User: My target is the alpha-ketoglutarate-dependent dioxygenase AlkB from Bradyrhizobium: MRRAEPIPGWLAEIVANVETFGGPGVRIQQILCTEYGVGVGIGWHRDKSHFDEIFGLSLGSTCKLRFRKRGAGENWDRATIDAEPQSLYMMTGASRRIWEHSIPAVEAPRYSITFRTMIKGPDPRMLA

My starting minibinder is: MEWEEFSIGPEGFRIPRRKISPKLARKLYAAGMLPFALRRFARSEEDRKEIDRLVDEVMKELDKQ

Structure prediction before any mutation:
């Protein structure tokens, strides 16, 4: 269970950039800073259903961001992008709701900041 | 701000992307990665807390710039 925490002041500028990138009505409510040491990755998943838009900022080294979904029959549809340093990317719609994503073990240190909005509901802390 | 948008996958779903400024990227990298690097040398929970406090002070000062 995760509680909402105040956005640190040093992130204010990038949060403003992210909210502008996302468009009208986007308000970042959760931020996760993650270090990827050599050999570290994240297995296939989708972010939890109470989050809405997901934004990733890639820093340090390039990693592969892999996407998959169930295709025809028992096949998988697959796509991969390179998340280069300084890249801010957005996952909404199919990339957020249908496709899983993963990051293979990195070969050089990487740092990422993930910014998330929440699905509007009766209690902003409903994700806790 | 430079940006690009591309479509990937068989349904053409998109991952909109842009580059942030190099200055902001360096600031965020330094602010984010330095605590992780220093924590590798911490020998106790108190060391980790002290590192966190020092980083917070530096970040507050950088925010004034």
């Amino acid at each position: 269970m995760r509680r909402a925490e105040p956005i640190p002041g040093w992130l204010a500028e990038i949060v403003a950039n992210v909210e502008t990138f996302g468009g009208p009505g986007v308000r970042i409510q959760q931020i996760l800073c993650t270090e990827y040491g050599v050999g570290v990755g994240i297995g296939w998943h989708r972010d939890k259903s109470h989050f809405d838009e997901i934004f990733g900022l890639s820093l340090g080294s390039t990693c592969k961001l892999r996407f998959r979904k169930r295709g025809a029959g028992e096949n998988w549809d697959r796509a991969t992008i390179d998340a280069e340093p300084q890249s801010l990317y957005m996952m909404t719609g199919a990339s957020r709701r249908i496709w899983e994503h993963s990051i293979p073990a990195v070969e050089a240190p990487r740092y990422s900041i993930t910014f998330r909005t929440m699905i509007k509901g009766p209690d902003p802390r409903m994700l806790a | 701000m430079e940006w690009e948008e591309f479509s990937i996958g068989p349904e053409g779903f998109r991952i909109p992307r842009r580059k942030i400024s190099p200055k902001l990227a360096r600031k965020l990298y330094a602010a984010g990665m330095l605590p992780f690097a220093l924590r590798r040398f911490a020998r106790s929970e108190e060391d980790r807390k002290e590192i966190d406090r020092l980083v917070d002070e530096v970040m507050k000062e950088l925010d004034k710039q």

How does it sit?

Reply: Binder P16, R18 and I20 form backbone hydrogen bonds with target M90, L88 and Q86. Binder F13 and I15 cover a hydrophobic patch around target F67, while the first helix lies across target W10, I14 and Y111. All structures and outcomes here are computed predictions, unconfirmed by experiment.

User: Binder F6 rests on target I81, and F36 on E35 and Y111. What does F6Y+F36L do?

Reply: Predicted binding hardly changes, so the starting design remains the parent, the one that further edits build on. Y6 only grazes target I81, and the smaller L36 keeps Y111 but loses E35.

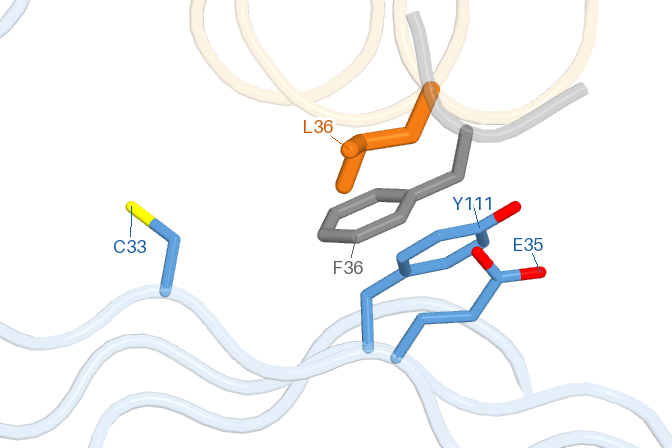
F36L is shown with the old side chain gray, the new one orange, and target C33, E35 and Y111 blue. The close-ups each come from a single predicted structure, whose polar contacts are dashed; some don't hold up in repeat predictions, and the text doesn't count them.

User: What about P10E, at a loop proline that brushes target D77?

Reply: It ties with the parent in silico and is not kept. The glutamate finds no stable partner.

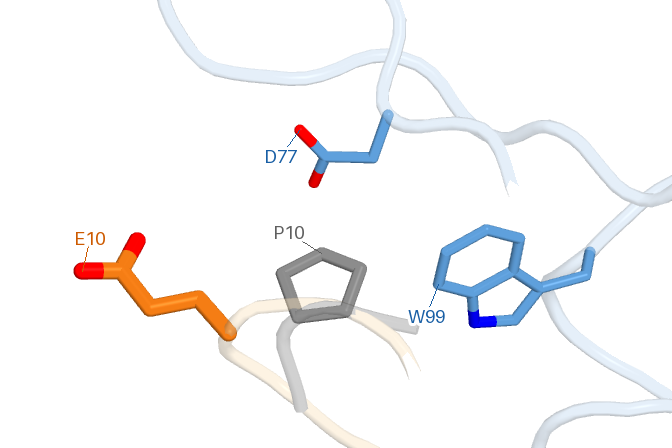
P10E is shown with target D77 and W99.

User: And P10Y+I15M+P16T? Binder I15 touches target F67, I81 and Y89, and P16 touches F21 and M90.

Reply: The modelled interface is about as good, and the parent stays. Y10 reaches target K69, A94 and W99, and M15 adds L65 and M91, but T16 keeps only its backbone bond. The pose shifts and binder E11 loses its salt bridge, so gains and losses may cancel.

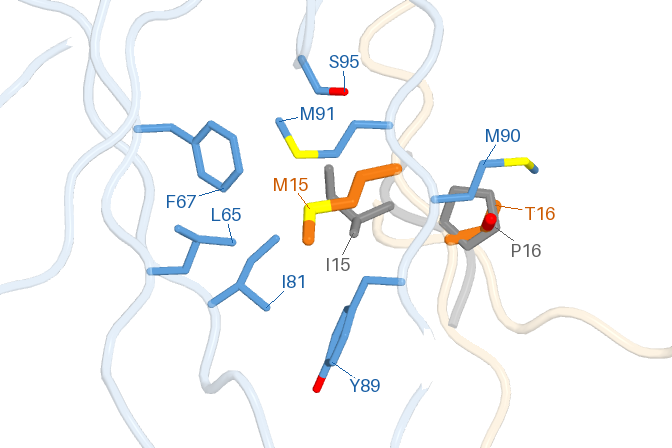
I15M+P16T is shown with target L65, F67, I81, Y89, M90 and M91.

User: Binder F13 lies against target F67, A94, S95 and W99. How does F13L+F36L fare?

Reply: Predicted binding is level, so neither edit is kept. L13 retains all those partners but A94, and L36 meets target C33. An aromatic ring seems dispensable at both positions.

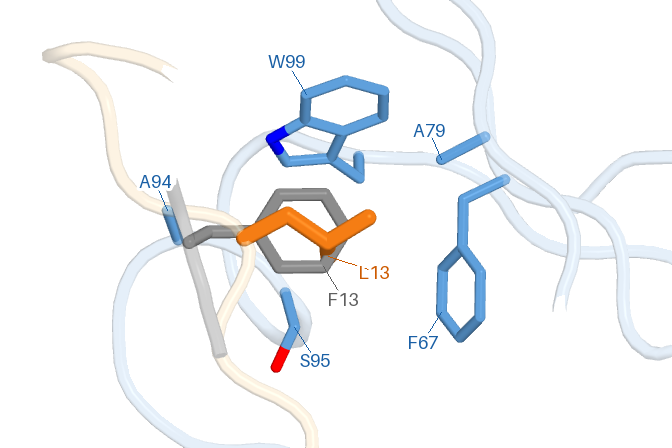
F13L is shown with target F67, A94, S95 and W99.

User: What of I8F+R14K+L24F? I8 contacts target A79, R14 skims M90 and S95, and L24 meets E13 and I14.

Reply: This design is predicted to bind more weakly and is dropped. It cannot be placed reliably, so crowding by the phenylalanines is only a guess.

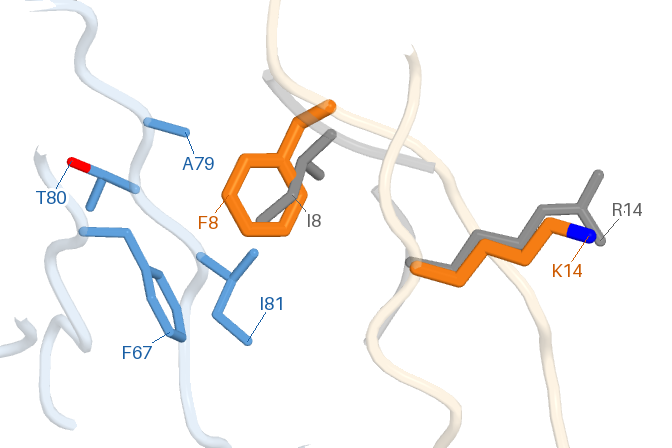
I8F+R14K is shown with target F67, A79, T80 and I81.

User: Binder E11 pairs with target K69, and L28 sits against W10 and I14. What follows from E11S+L28Q?

Reply: It underperforms in silico and is discarded. Its pose is uncertain, but removing a salt bridge or making a hydrophobic contact polar could each be costly.

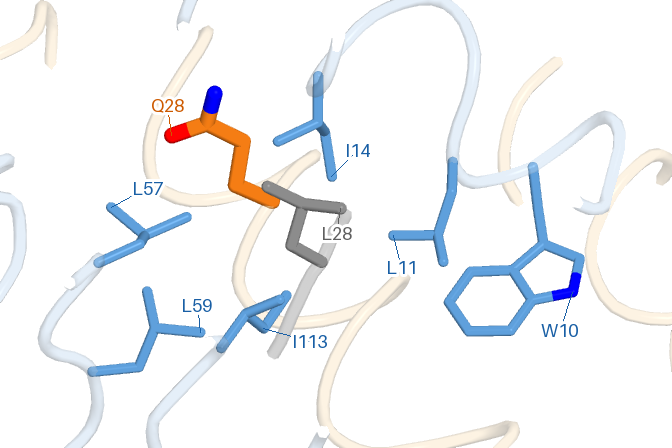
L28Q is shown with target W10, I14, L57 and L59.

User: And F13V+L28F+Y29H, which also alters the tyrosine lying on target L59, G60 and Y111?

Reply: The modelled interface deteriorates sharply, so the parent stands. No dependable pose emerges, and with three packing residues changed together, none can be singled out.

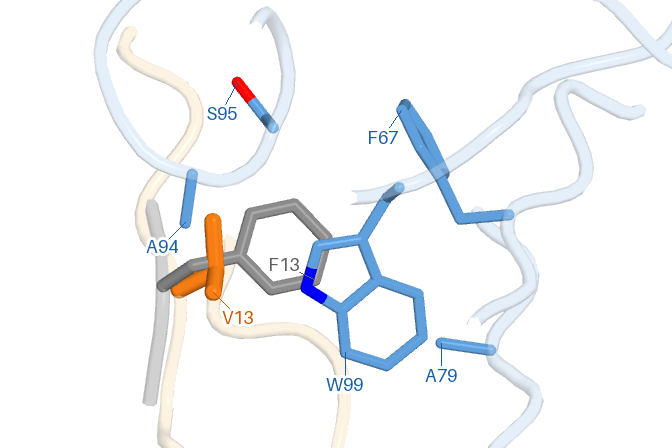
F13V is shown with target F67, S95 and W99.

User: Binder M59 touches target W10. What does R14A+F36D+M59Q do?

Reply: It is predicted to impair binding and is set aside. The placement is unclear, though the aspartate might repel target E35.

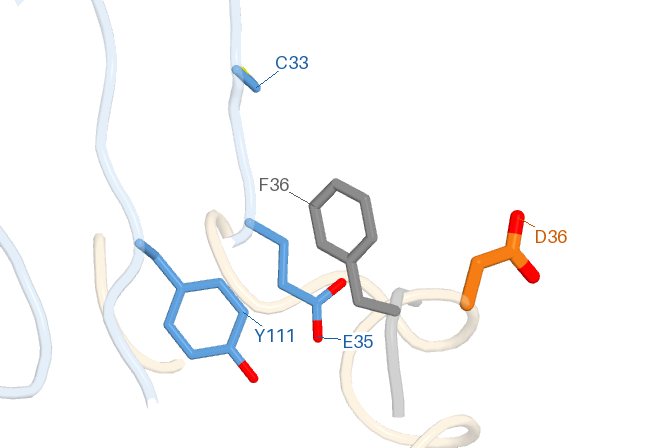
F36D is shown with target C33, E35 and Y111.

User: How about M33R+D52H? M33 leans on target Y111, while D52 has no lasting contact.

Reply: The design is predicted to bind more tightly and becomes the parent. R33 keeps target Y111 and forms a salt bridge with E35, while H52 meets P8 and hydrogen-bonds to W10. Either new polar interaction could account for the gain.

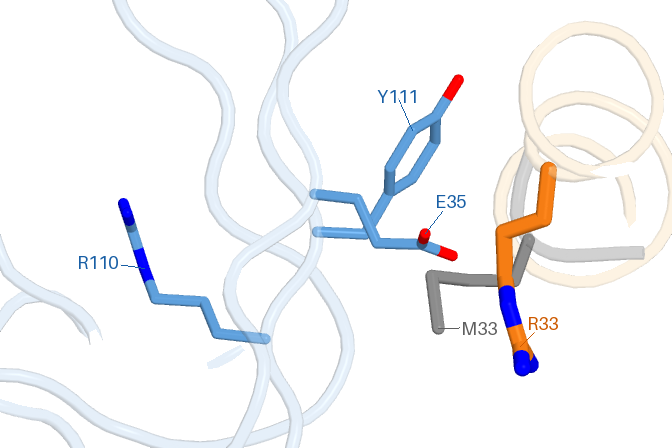
M33R is shown with target E35, R110 and Y111.

User: And F13Y+R18Y+P22Q? F13 occupies the target's F67 patch, R18 lies along F21 and L88, and P22 touches Q86.

Reply: Predicted binding is far weaker, and the edits are dropped. There is no trustworthy pose to explain why, although a hydroxyl at binder position 13 might suit that hydrophobic patch poorly.

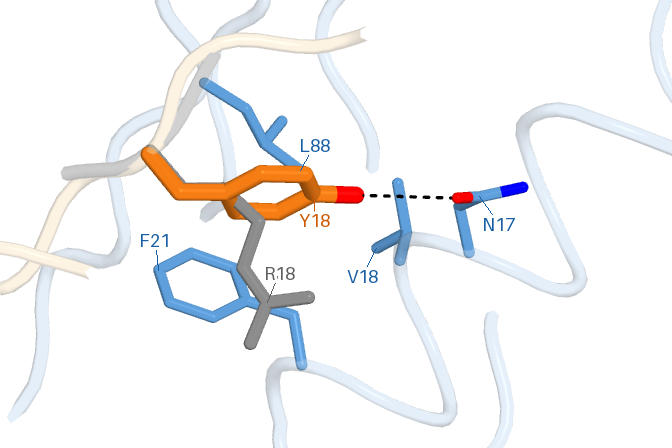
R18Y is shown with target N17, V18, F21 and L88.

User: Binder D56 hydrogen-bonds to the backbone of target W10. What happens with R18W+D56T?

Reply: Little changes in silico, so the parent stays. W18 lies on target N17 and F21 and preserves the backbone bond to L88, while T56 merely brushes W10.

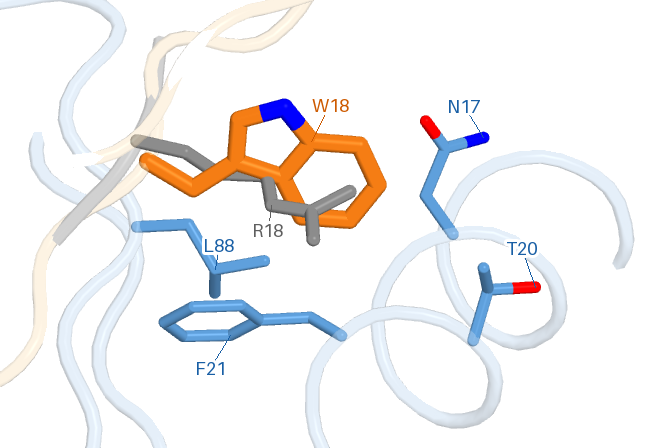
R18W is shown with target N17, F21 and L88.

User: What about R14G+R17I+E45Q? R14 grazes target S95, R17 touches Y89 and bonds to the D82 backbone, and E45 has no steady partner.

Reply: Predicted binding is much the same, and nothing carries forward. I17 keeps target Y89 and trades the hydrogen bond for packing against S87, perhaps an even exchange.

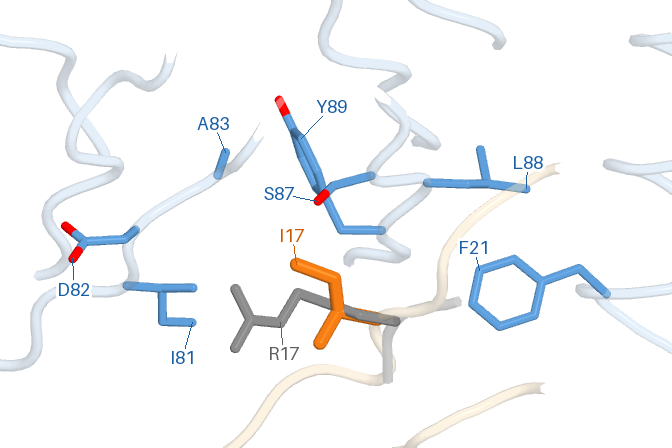
R17I is shown with target D82, S87 and Y89.

User: And F13I+P35Y+F36L? Here F13 contacts target F67, A79, S95 and W99, P35 skims W10, and F36 covers C33, T34, E35 and Y111.

Reply: The modelled interface improves greatly, making this the parent. I13 retains target F67, S95 and W99, L36 keeps its partners, and Y35 settles against W10 and C33. Binder A31 also regains contact with target W10. Fuller packing around that tryptophan is a plausible cause, though no edit is tested alone.

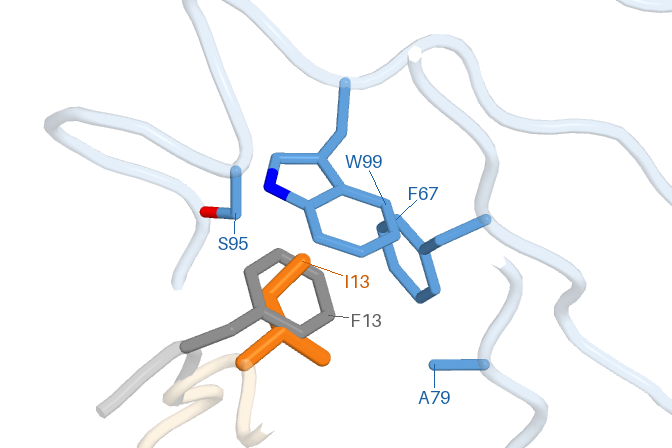
F13I is shown with target F67, A79, S95 and W99.

User: What does E11D+Y29M+V55T do? E11 now sits near the like-charged target D77, Y29 on L59, G60 and Y111, and V55 on W10.

Reply: It matches the parent in silico and is not adopted. D11 forms a salt bridge with target K69 but remains near D77. M29 and T55 keep the old contacts, which may explain the tolerance.

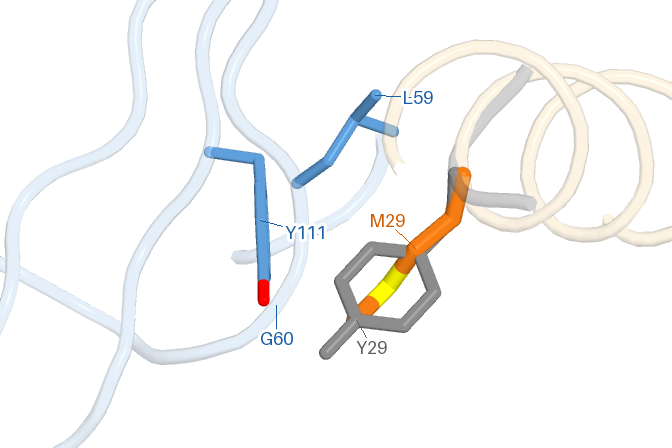
Y29M is shown with target L59, G60 and Y111.

User: And P16W, where proline rests on target F21 and M90?

Reply: This edit is predicted to impair binding and is dropped. W16 holds target M90 but loses F21, and binder R17 and P22 lose contacts too. The compact proline probably fits better and helps position its neighbours.

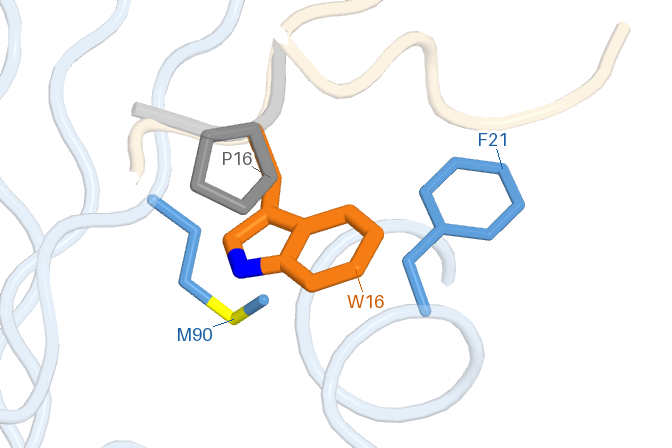
P16W is shown with target F21 and M90.

User: Binder D56 now bonds to the backbones of target G9 and W10. What about D56V?

Reply: Predicted binding holds steady, and the parent is retained. V56 lies against target W10, so nonpolar contact may offset the lost hydrogen bonds.

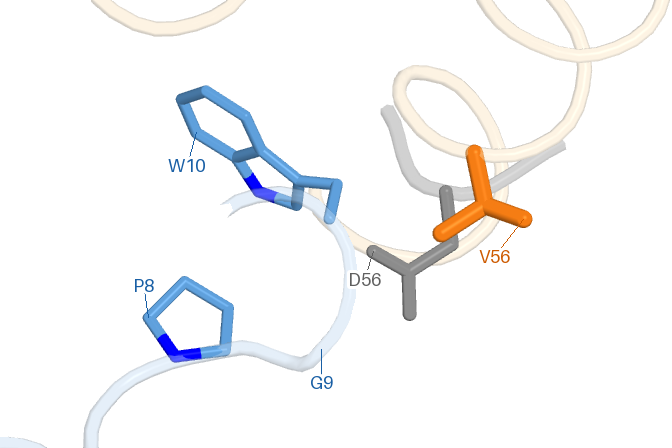
D56V is shown with target P8, G9 and W10.

User: Binder G32, in the first helix, scarcely reaches target W10. How does G32P fare?

Reply: It underperforms badly in silico and is discarded. P32 touches target W10 and C33, but binder L28 loses W10 and L36 loses T34. Proline is rigid and lacks a backbone amide hydrogen, so it may distort the helix.

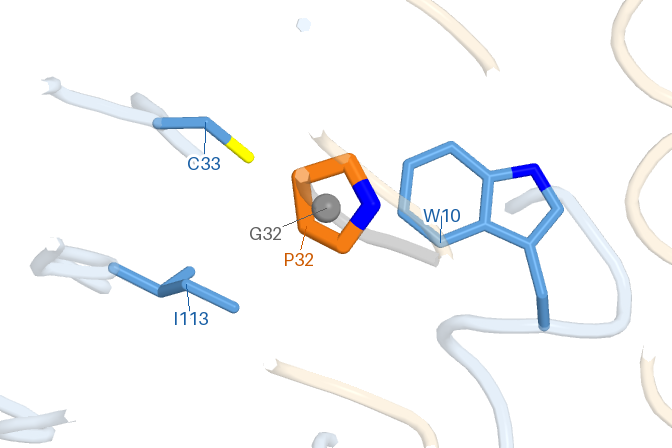
G32P is shown with target W10, C33 and I113.

User: And G32V, at the same glycine?

Reply: Valine is predicted to improve binding and is kept. V32 nestles among target W10, C33, Y111 and I113. It likely fills a hydrophobic gap left by glycine, without proline's backbone constraint.

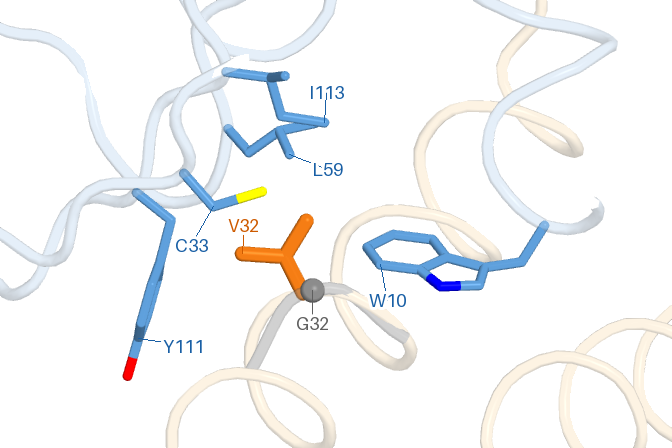
G32V is shown with target W10, C33, Y111 and I113.

User: What of R18Y+K27L+R40N? R18 still contacts target F21 and L88, K27 forms a salt bridge with E13, and R40 has no regular partner.

Reply: The modelled interface is comparable, so the parent stays. Y18 keeps the arginine's contacts, while L27 gives up the salt bridge. This tolerance suggests that R18Y was not the main problem in F13Y+R18Y+P22Q.

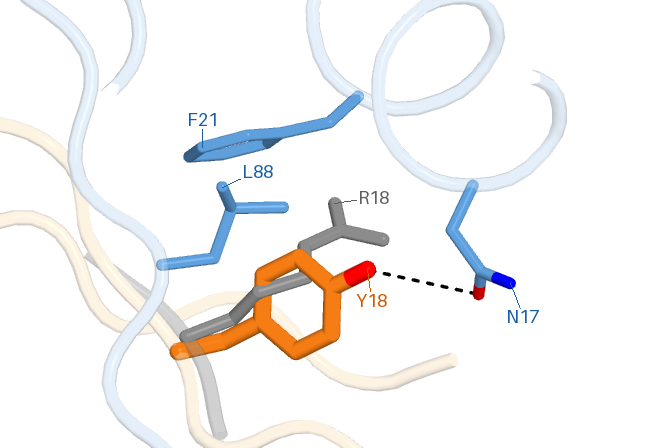
R18Y is shown with target N17, F21 and L88.

User: Which design is best overall?

Reply: The one carrying F13I+G32V+M33R+P35Y+F36L+D52H, which has a confidently modelled interface and is predicted to bind far more tightly than the start: MEWEEFSIGPEGIRIPRRKISPKLARKLYAAVRLYLALRRFARSEEDRKEIHRLVDEVMKELDKQ

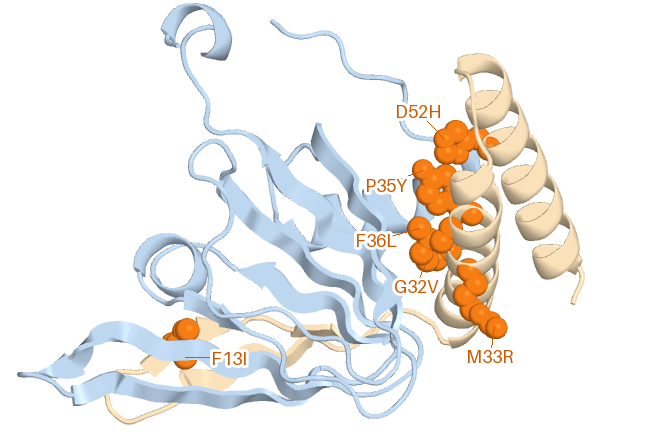
The final complex is shown with the target pale blue, the binder pale orange and the changed side chains as orange spheres.

User: What does this target want from a binder?

Reply: The predictions favor backbone pairing through binder positions 16, 18 and 20, with proline at 16 and room for arginine or an aromatic at 18. Hydrophobic side chains such as isoleucine at 13 and 15 suit the target's F67 patch.

They also favor enclosing target W10 and covering C33 and Y111, using binder L28, V32, Y35 and L36. Of these, only valine's benefit is isolated. Binder R33 and H52 help as a pair, although the salt bridge to target E35 is absent from the final model.

The clearest things to avoid are proline at binder position 32 and tryptophan at 16. Tyrosine at 13, a polar residue at 28 and an acid at 36 are also suspect, but only from combined edits.